# Designing a nanobody against an Mrr domain protein

The target is a restriction endonuclease type IV Mrr domain-containing protein from Campylobacterales.

Target sequence: MLFESDVISSVCDFLKNYDFEIVQQLNENQKGDDIIAINKNFKIYIEAKGETSSKKTSNRFGKEFNTSQKKVHVSQALYRAIKMKEENNSLSGIALPETNAHKSLIEPIKKTLNEIGIEVFWVDSYGTVRVENFSKIF

Starting nanobody, numbered sequentially along the chain: QVQLQESGGGLVQAGGSLRLSCAASGNIFRSGAMGWYRQAPGKEREFVAAISTSGNTLYADSVKGRFTISRDNAKNTVYLQMNSLKPEDTAVYYCASNGGKYWGQGTQVTVSS

A model of the two together, with the target as the first chain:
Amino acid sequence: MLFESDVISSVCDFLKNYDFEIVQQLNENQKGDDIIAINKNFKIYIEAKGETSSKKTSNRFGKEFNTSQKKVHVSQALYRAIKMKEENNSLSGIALPETNAHKSLIEPIKKTLNEIGIEVFWVDSYGTVRVENFSKIF
Amino acid sequence: QVQLQESGGGLVQAGGSLRLSCAASGNIFRSGAMGWYRQAPGKEREFVAAISTSGNTLYADSVKGRFTISRDNAKNTVYLQMNSLKPEDTAVYYCASNGGKYWGQGTQVTVSS
Repeated sequence: MLFESDVISSVCDFLKNYDFEIVQQLNENQKGDDIIAINKNFKIYIEAKGETSSKKTSNRFGKEFNTSQKKVHVSQALYRAIKMKEENNSLSGIALPETNAHKSLIEPIKKTLNEIGIEVFWVDSYGTVRVENFSKIF
Repeated sequence: QVQLQESGGGLVQAGGSLRLSCAASGNIFRSGAMGWYRQAPGKEREFVAAISTSGNTLYADSVKGRFTISRDNAKNTVYLQMNSLKPEDTAVYYCASNGGKYWGQGTQVTVSS
């Protein structure tokens, strides 16, 4: 089960393997995009979501989000990713735990995300990152 | 032991300029992108500018055209030239490396109207 910080860390490590340098990787007390990275050719903005609460002061610390919460989180990440792509003329994406629930939320809109250029970074329980169209970027 | 040290903050009139400096240890300076962040009272820390080890830059929209980040590899130092300062630029400015893996202690910038 992945906290948002686990998703962020895994994606940052993945990006470093493609010559990106990390400009921003947020904790819960920072304003802005969760991940900002640059390399020689590209800038990328990524919004990440976990599958469980990471707030230690929350009654729900470590408890998995329900389906309604996951839909809200994905919707928030998508809105921000699209906004960042619009504002920065840059690569943009979302990063999600590779779970059946998250895949079910993305599958109905997958073609549209591809057409508008929103990348989906899938992070499995081992921290392995999979991206469908990432090879076009490199 | 201090690995990142900011300097150059102070009080300045609106429309004025300041140059911030961040001295870094050589291993940190070479390990990844260097950046500037700021935190105004009662607000979350936000990204301002970054420069990669190869010199590629990125700026927040709120500072584009007014602020310039640069690096001096011989001195292991990154700079933030802040021009056309506005009262809303008032904040503690932090130097960081690798997207916030290492942080300096911050330097206060106050822009009066």

None of these binders was made or tested, and all structures and binding effects are predictions.

## CDR1 and CDR2 near target E21 and I38

What does G32->A + T53->E do to the starting design, our first parent? Binder G32 grazes target E21, while T53 packs against that glutamate and hydrogen-bonds to it through both backbone and side chain. The variant is predicted to bind far more weakly and has no reliable docked position. Facing E21 with another negative charge is a likely cause, though the alanine is not tested separately.

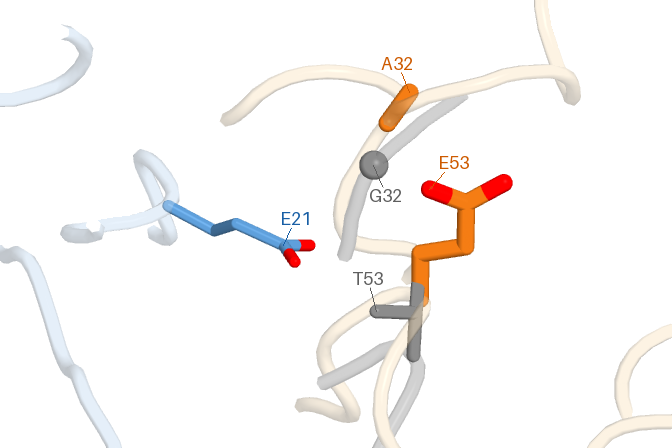
G32->A + T53->E near target E21, with old side chains in gray, new ones in orange and target residues in blue. The close-ups each come from a single predicted structure, whose polar contacts are dashed; some don't hold up in repeat predictions, and the text doesn't count them.

Binder S52 rests against target I38, so how does S52->Q fare? Predicted binding is much weaker, and no convincing complex forms. Glutamine probably reaches too far for the space beside I38.

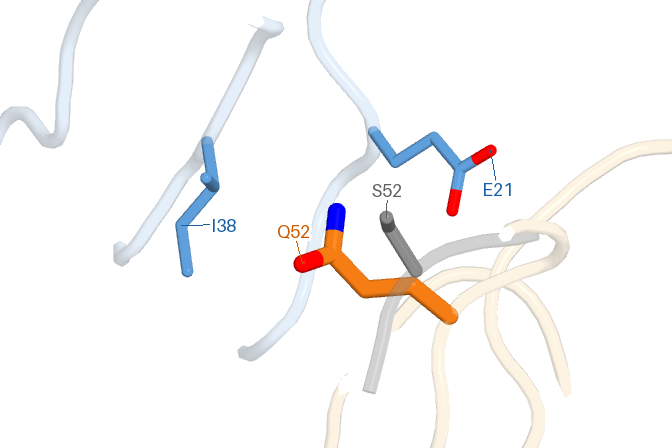
S52->Q with target E21 and I38.

What about N56->Y + L58->I? Binder N56 hydrogen-bonds to the backbone of target N39, and L58 lies against target I38 and K43. Predicted binding is about unchanged, so the parent stays. The tyrosine leans on target K40, while the isoleucine keeps the leucine's partners and adds target V23. New packing may offset the lost hydrogen bond.

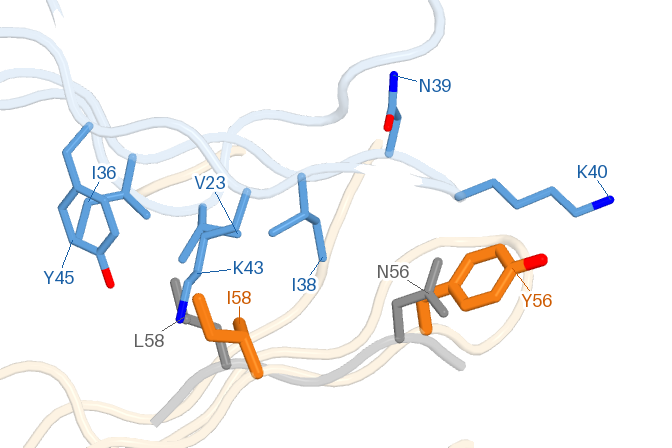
N56->Y + L58->I among target V23, I38, N39, K40 and K43.

Binder A33 makes a backbone hydrogen bond to target E21, and A50 sits against target V23. What follows from A33->N + A50->L? This pair is predicted to bind much more weakly, with no settled placement. Either larger side chain could hold the nanobody away from the target strand.

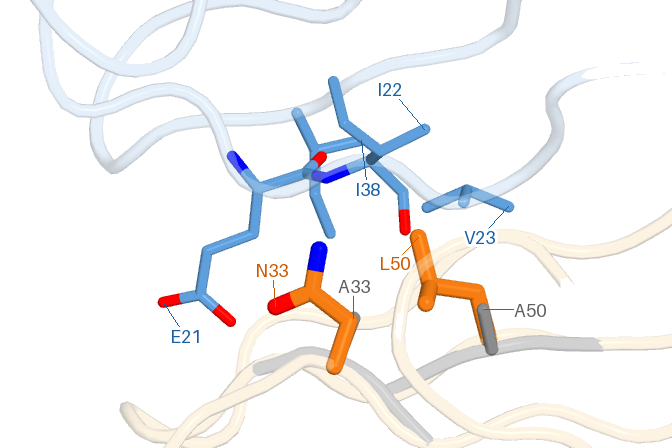
A33->N + A50->L overlaid on the parent's pose, with target E21, I22, V23 and I38.

How does S52->R compare with the serine that touches target I38? The computed binding is far weaker, and the model cannot place the nanobody with confidence. Arginine could in principle pair with nearby target E21, but as with glutamine, length seems to be the obstacle.

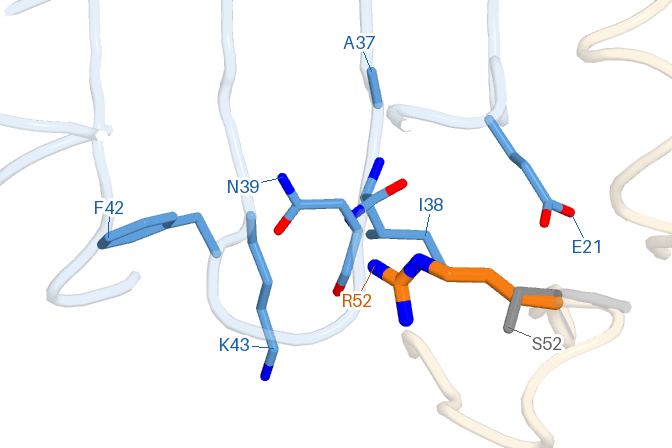
S52->R overlaid on the parent's pose, with target E21, I38, N39 and K43.

## CDR3 along the target strand

In the binder's CDR3, N98 brushes target I22 and Q25, and G99 forms backbone-to-backbone hydrogen bonds with both. What is the effect of N98->H + G99->D? The variant is predicted to bind far more weakly and finds no dependable pose. Disturbed backbone pairing is plausible, but either mutation could be responsible.

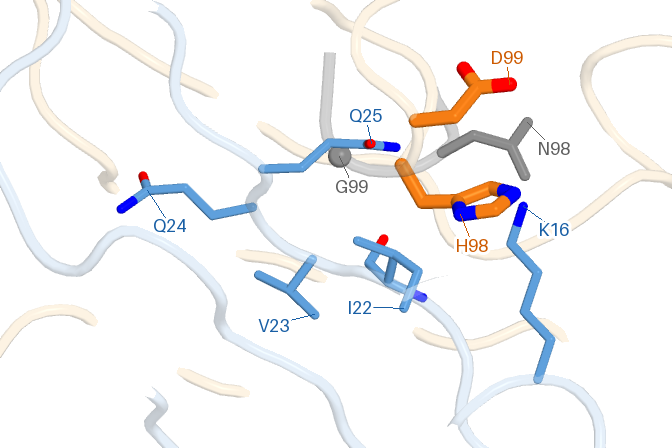
N98->H + G99->D overlaid on the parent's pose, with target K16, I22 and Q25.

What happens with G99->I alone, where the binder's backbone pairs with target I22 and Q25? Again the prediction is much weaker binding, without a trustworthy complex. This time the position is isolated. Glycine lacks a side chain and bends in ways other residues cannot, which probably lets the two backbones meet.

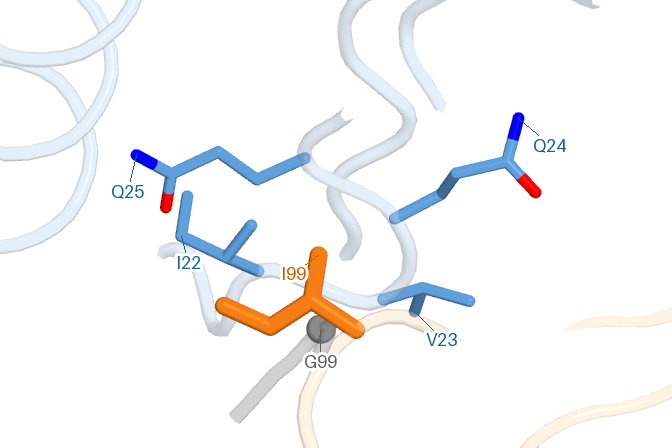
G99->I beside target I22, V23, Q24 and Q25.

## The tip of CDR2

Binder S54 has no steady target contact, whereas N56 bonds to the backbone of target N39. Where does S54->L + N56->D lead? The pair is predicted to bind more tightly and becomes the parent. L54 just reaches target E21, and D56 lightly touches target I38, N39 and K40. Elsewhere, binder K101 now lies near the like-charged target K16. Aspartate may suit the positive K40, but these faint contacts do not really explain the gain.

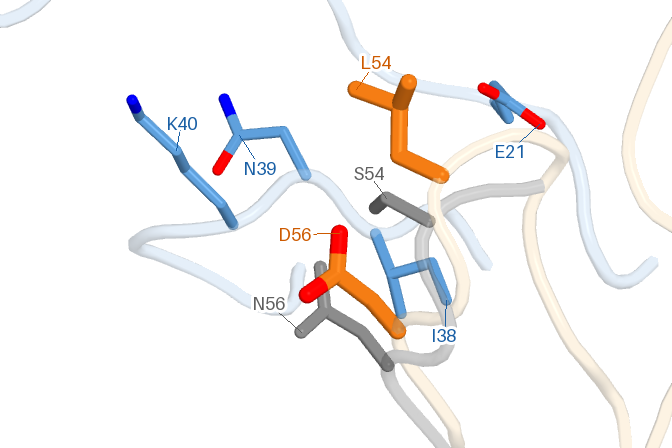
S54->L + N56->D with target E21, I38, N39 and K40.

With binder T53 bonded to target E21 and D56 skimming target I38, N39 and K40, what comes of T53->A + D56->F? Much weaker binding is predicted. F56 packs against K40, while A53 keeps the backbone bond to E21 but loses the side-chain bond and packing. Since tyrosine at 56 was tolerated in an earlier pair, the missing threonine is the likelier cause.

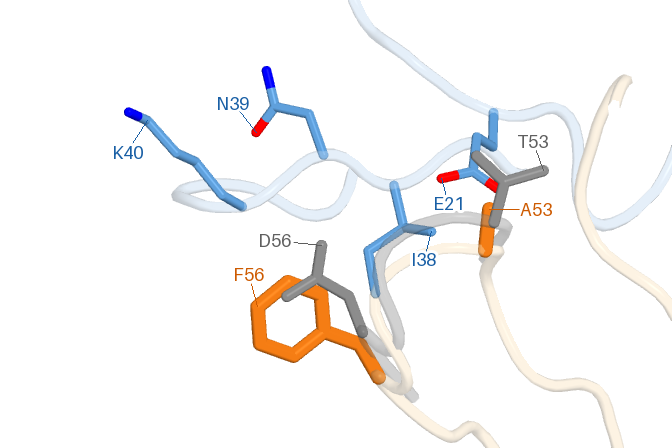
T53->A + D56->F with target E21, I38, N39 and K40.

## The strand and its flanks

In this parent, binder L58 contacts target I38, and N98 makes a backbone hydrogen bond to target Q25. How does L58->K + N98->W do? It is predicted to bind far more weakly, and its docking is uncertain. Lysine brings a charge to a hydrophobic contact and tryptophan may crowd CDR3, so either could be at fault.

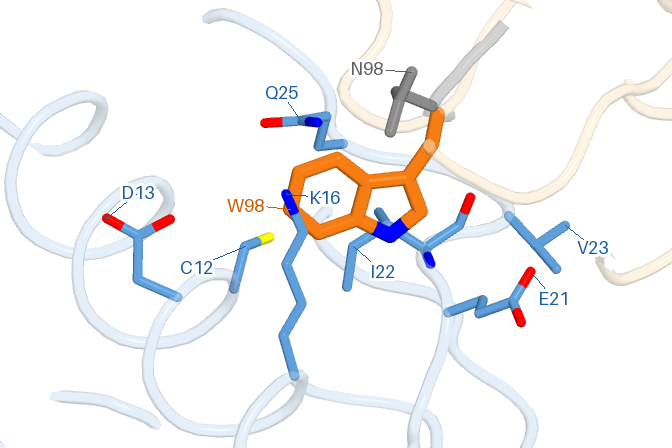
N98->W overlaid on the parent's pose, with target K16, I22 and Q25.

What if A33->E + G99->M replaces the binder residues whose backbones bond to target E21 and to target I22 and Q25, respectively? Predicted binding weakens greatly, leaving no credible pose. Losing the glycine may be enough, and a glutamate near E21 could add repulsion.

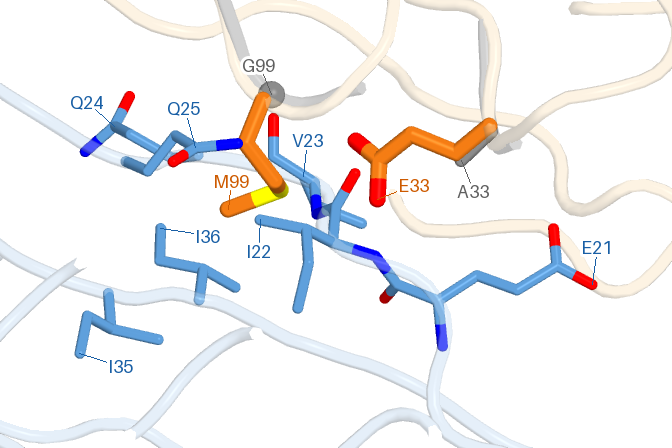
A33->E + G99->M overlaid on the parent's pose, with target E21, I22, V23 and Q25.

Binder G32 and L54 each make only glancing contact with target E21. What does G32->I + L54->Y bring? The variant is expected to bind much more weakly, with no clear placement. Added bulk may distort one of the loops, though such light contacts offer little explanation.

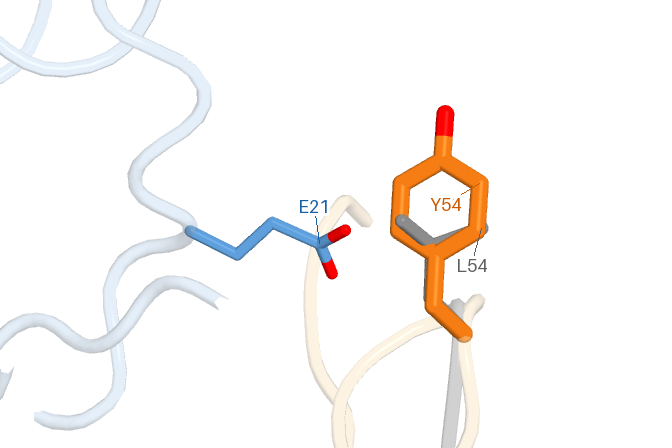
L54->Y overlaid on the parent's pose, with target E21.

## Around target I38 and K16

What does S52->T do at the binder's contact with target I38? This single mutation is predicted to bind more tightly and is carried forward. Threonine retains the I38 contact and also packs against target E21. Its extra methyl group apparently fills a small space that cannot take glutamine or arginine.

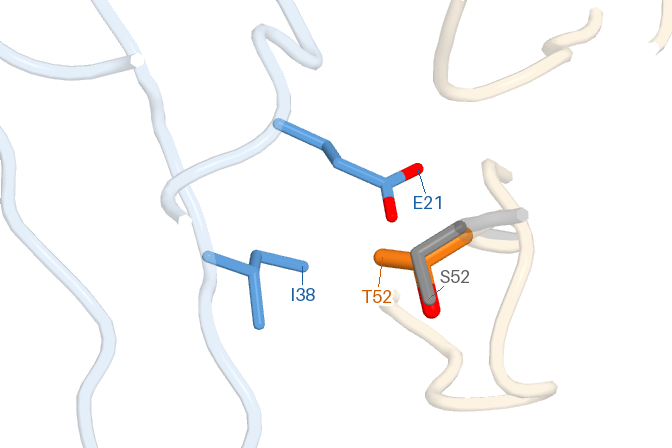
S52->T with target E21 and I38.

Binder G32 still grazes target E21, and D56 sits loosely by target I38, N39 and K40. How does G32->D + D56->I turn out? Tighter binding is predicted, making this the new parent. D32 forms a salt bridge with target K16, and I56 packs against I38. Binder L54 now rests on K40, and binder K101 is no longer close to K16. Both charge pairing and hydrophobic packing plausibly help. Position 32 evidently can hold a side chain, and aspartate offers K16 a charge that alanine and isoleucine lack.

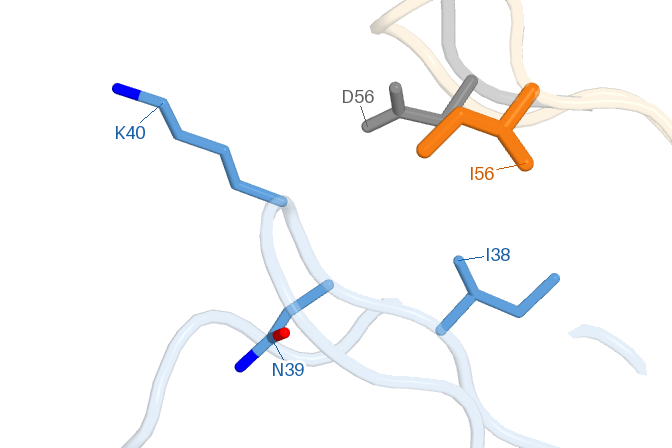
D56->I with target I38, N39 and K40.

Now binder I56 packs against target I38, while N98 hydrogen-bonds to target K16 and, through its backbone, to target Q25. What results from I56->L + N98->M? The pair is predicted to bind far more weakly. L56 still meets I38, but M98 merely brushes Q25. The binder's D32 salt bridge to K16 and its T52 contact with I38 also disappear. The asparagine may help organize the polar contacts around K16, although the leucine could share the blame.

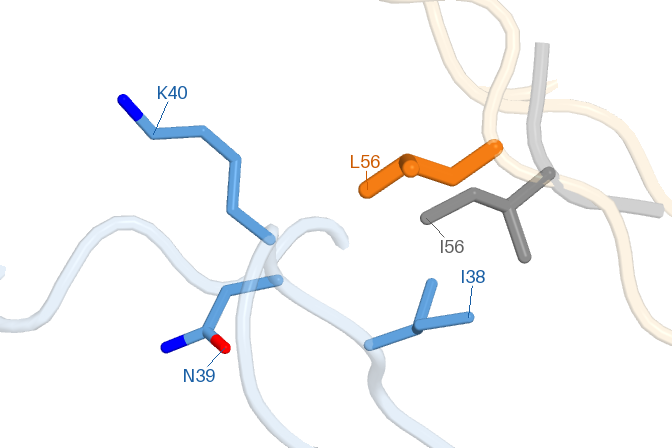
I56->L with target I38, N39 and K40.

Binder A33 bonds through its backbone to target E21 and touches target V23, while G99 pairs with target I22 and Q25. What does A33->P + G99->D do? The prediction is far weaker binding, so the parent stands. P33 packs against E21, but proline has no backbone NH to donate a hydrogen bond. D99 gains a salt bridge to target K16 while the backbone pairing vanishes. The binder also loses its contacts from D32 to K16, F47 to V23 and N98 to Q25, and binder D61 approaches the like-charged target E87. One new salt bridge seems poor compensation for a disrupted strand interface.

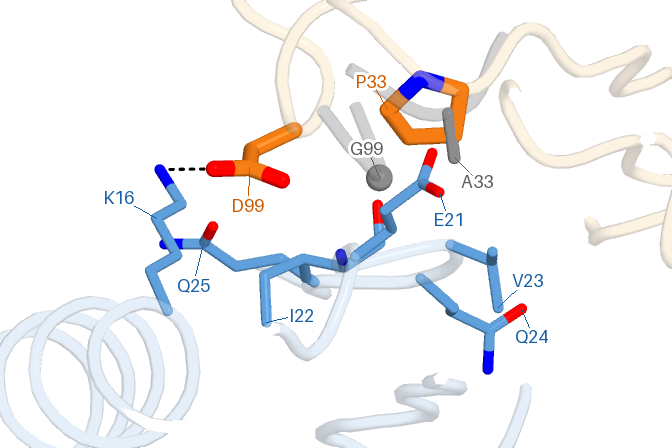
A33->P + G99->D with target K16, E21, I22, V23 and Q25.

## The whole interface

The best design carries G32->D + S52->T + S54->L + N56->I and is predicted to bind far more tightly than the start, with a confidently modelled interface.

Final sequence: QVQLQESGGGLVQAGGSLRLSCAASGNIFRSDAMGWYRQAPGKEREFVAAITTLGITLYADSVKGRFTISRDNAKNTVYLQMNSLKPEDTAVYYCASNGGKYWGQGTQVTVSS

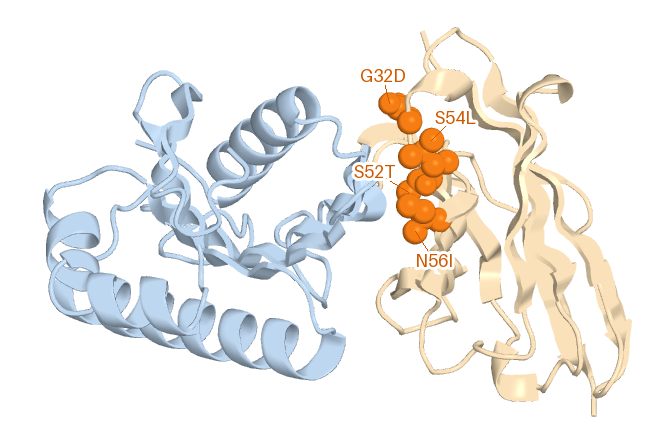
The final complex, with the target in pale blue, the binder in pale orange and side chains that differ from the start as orange spheres.

The predictions favor a binder that fits closely along the target strand from E21 to Q25. That means glycine at binder 99 for backbone pairing with I22 and Q25, small alanines at 33 and 50 against V23, and threonine at 53 to hydrogen-bond with E21. The binder's framework adds F47 against V23 and Y37 bonded to Q24.

Beside this strand, target K16 is best met by an aspartate at binder 32 and an asparagine at 98. Target I38 favors compact, branched side chains, threonine at binder 52 and isoleucine at 56, while binder leucines 54 and 58 cover target K40 and I36.

The modelled results argue against long side chains at binder 52, replacing G99, enlarging A33 or A50, putting acidic residues at 33 or 53 next to target E21, and trading N98 for something bulkier. Only the lessons at 52 and 99 rest on single mutations, so the others are less certain.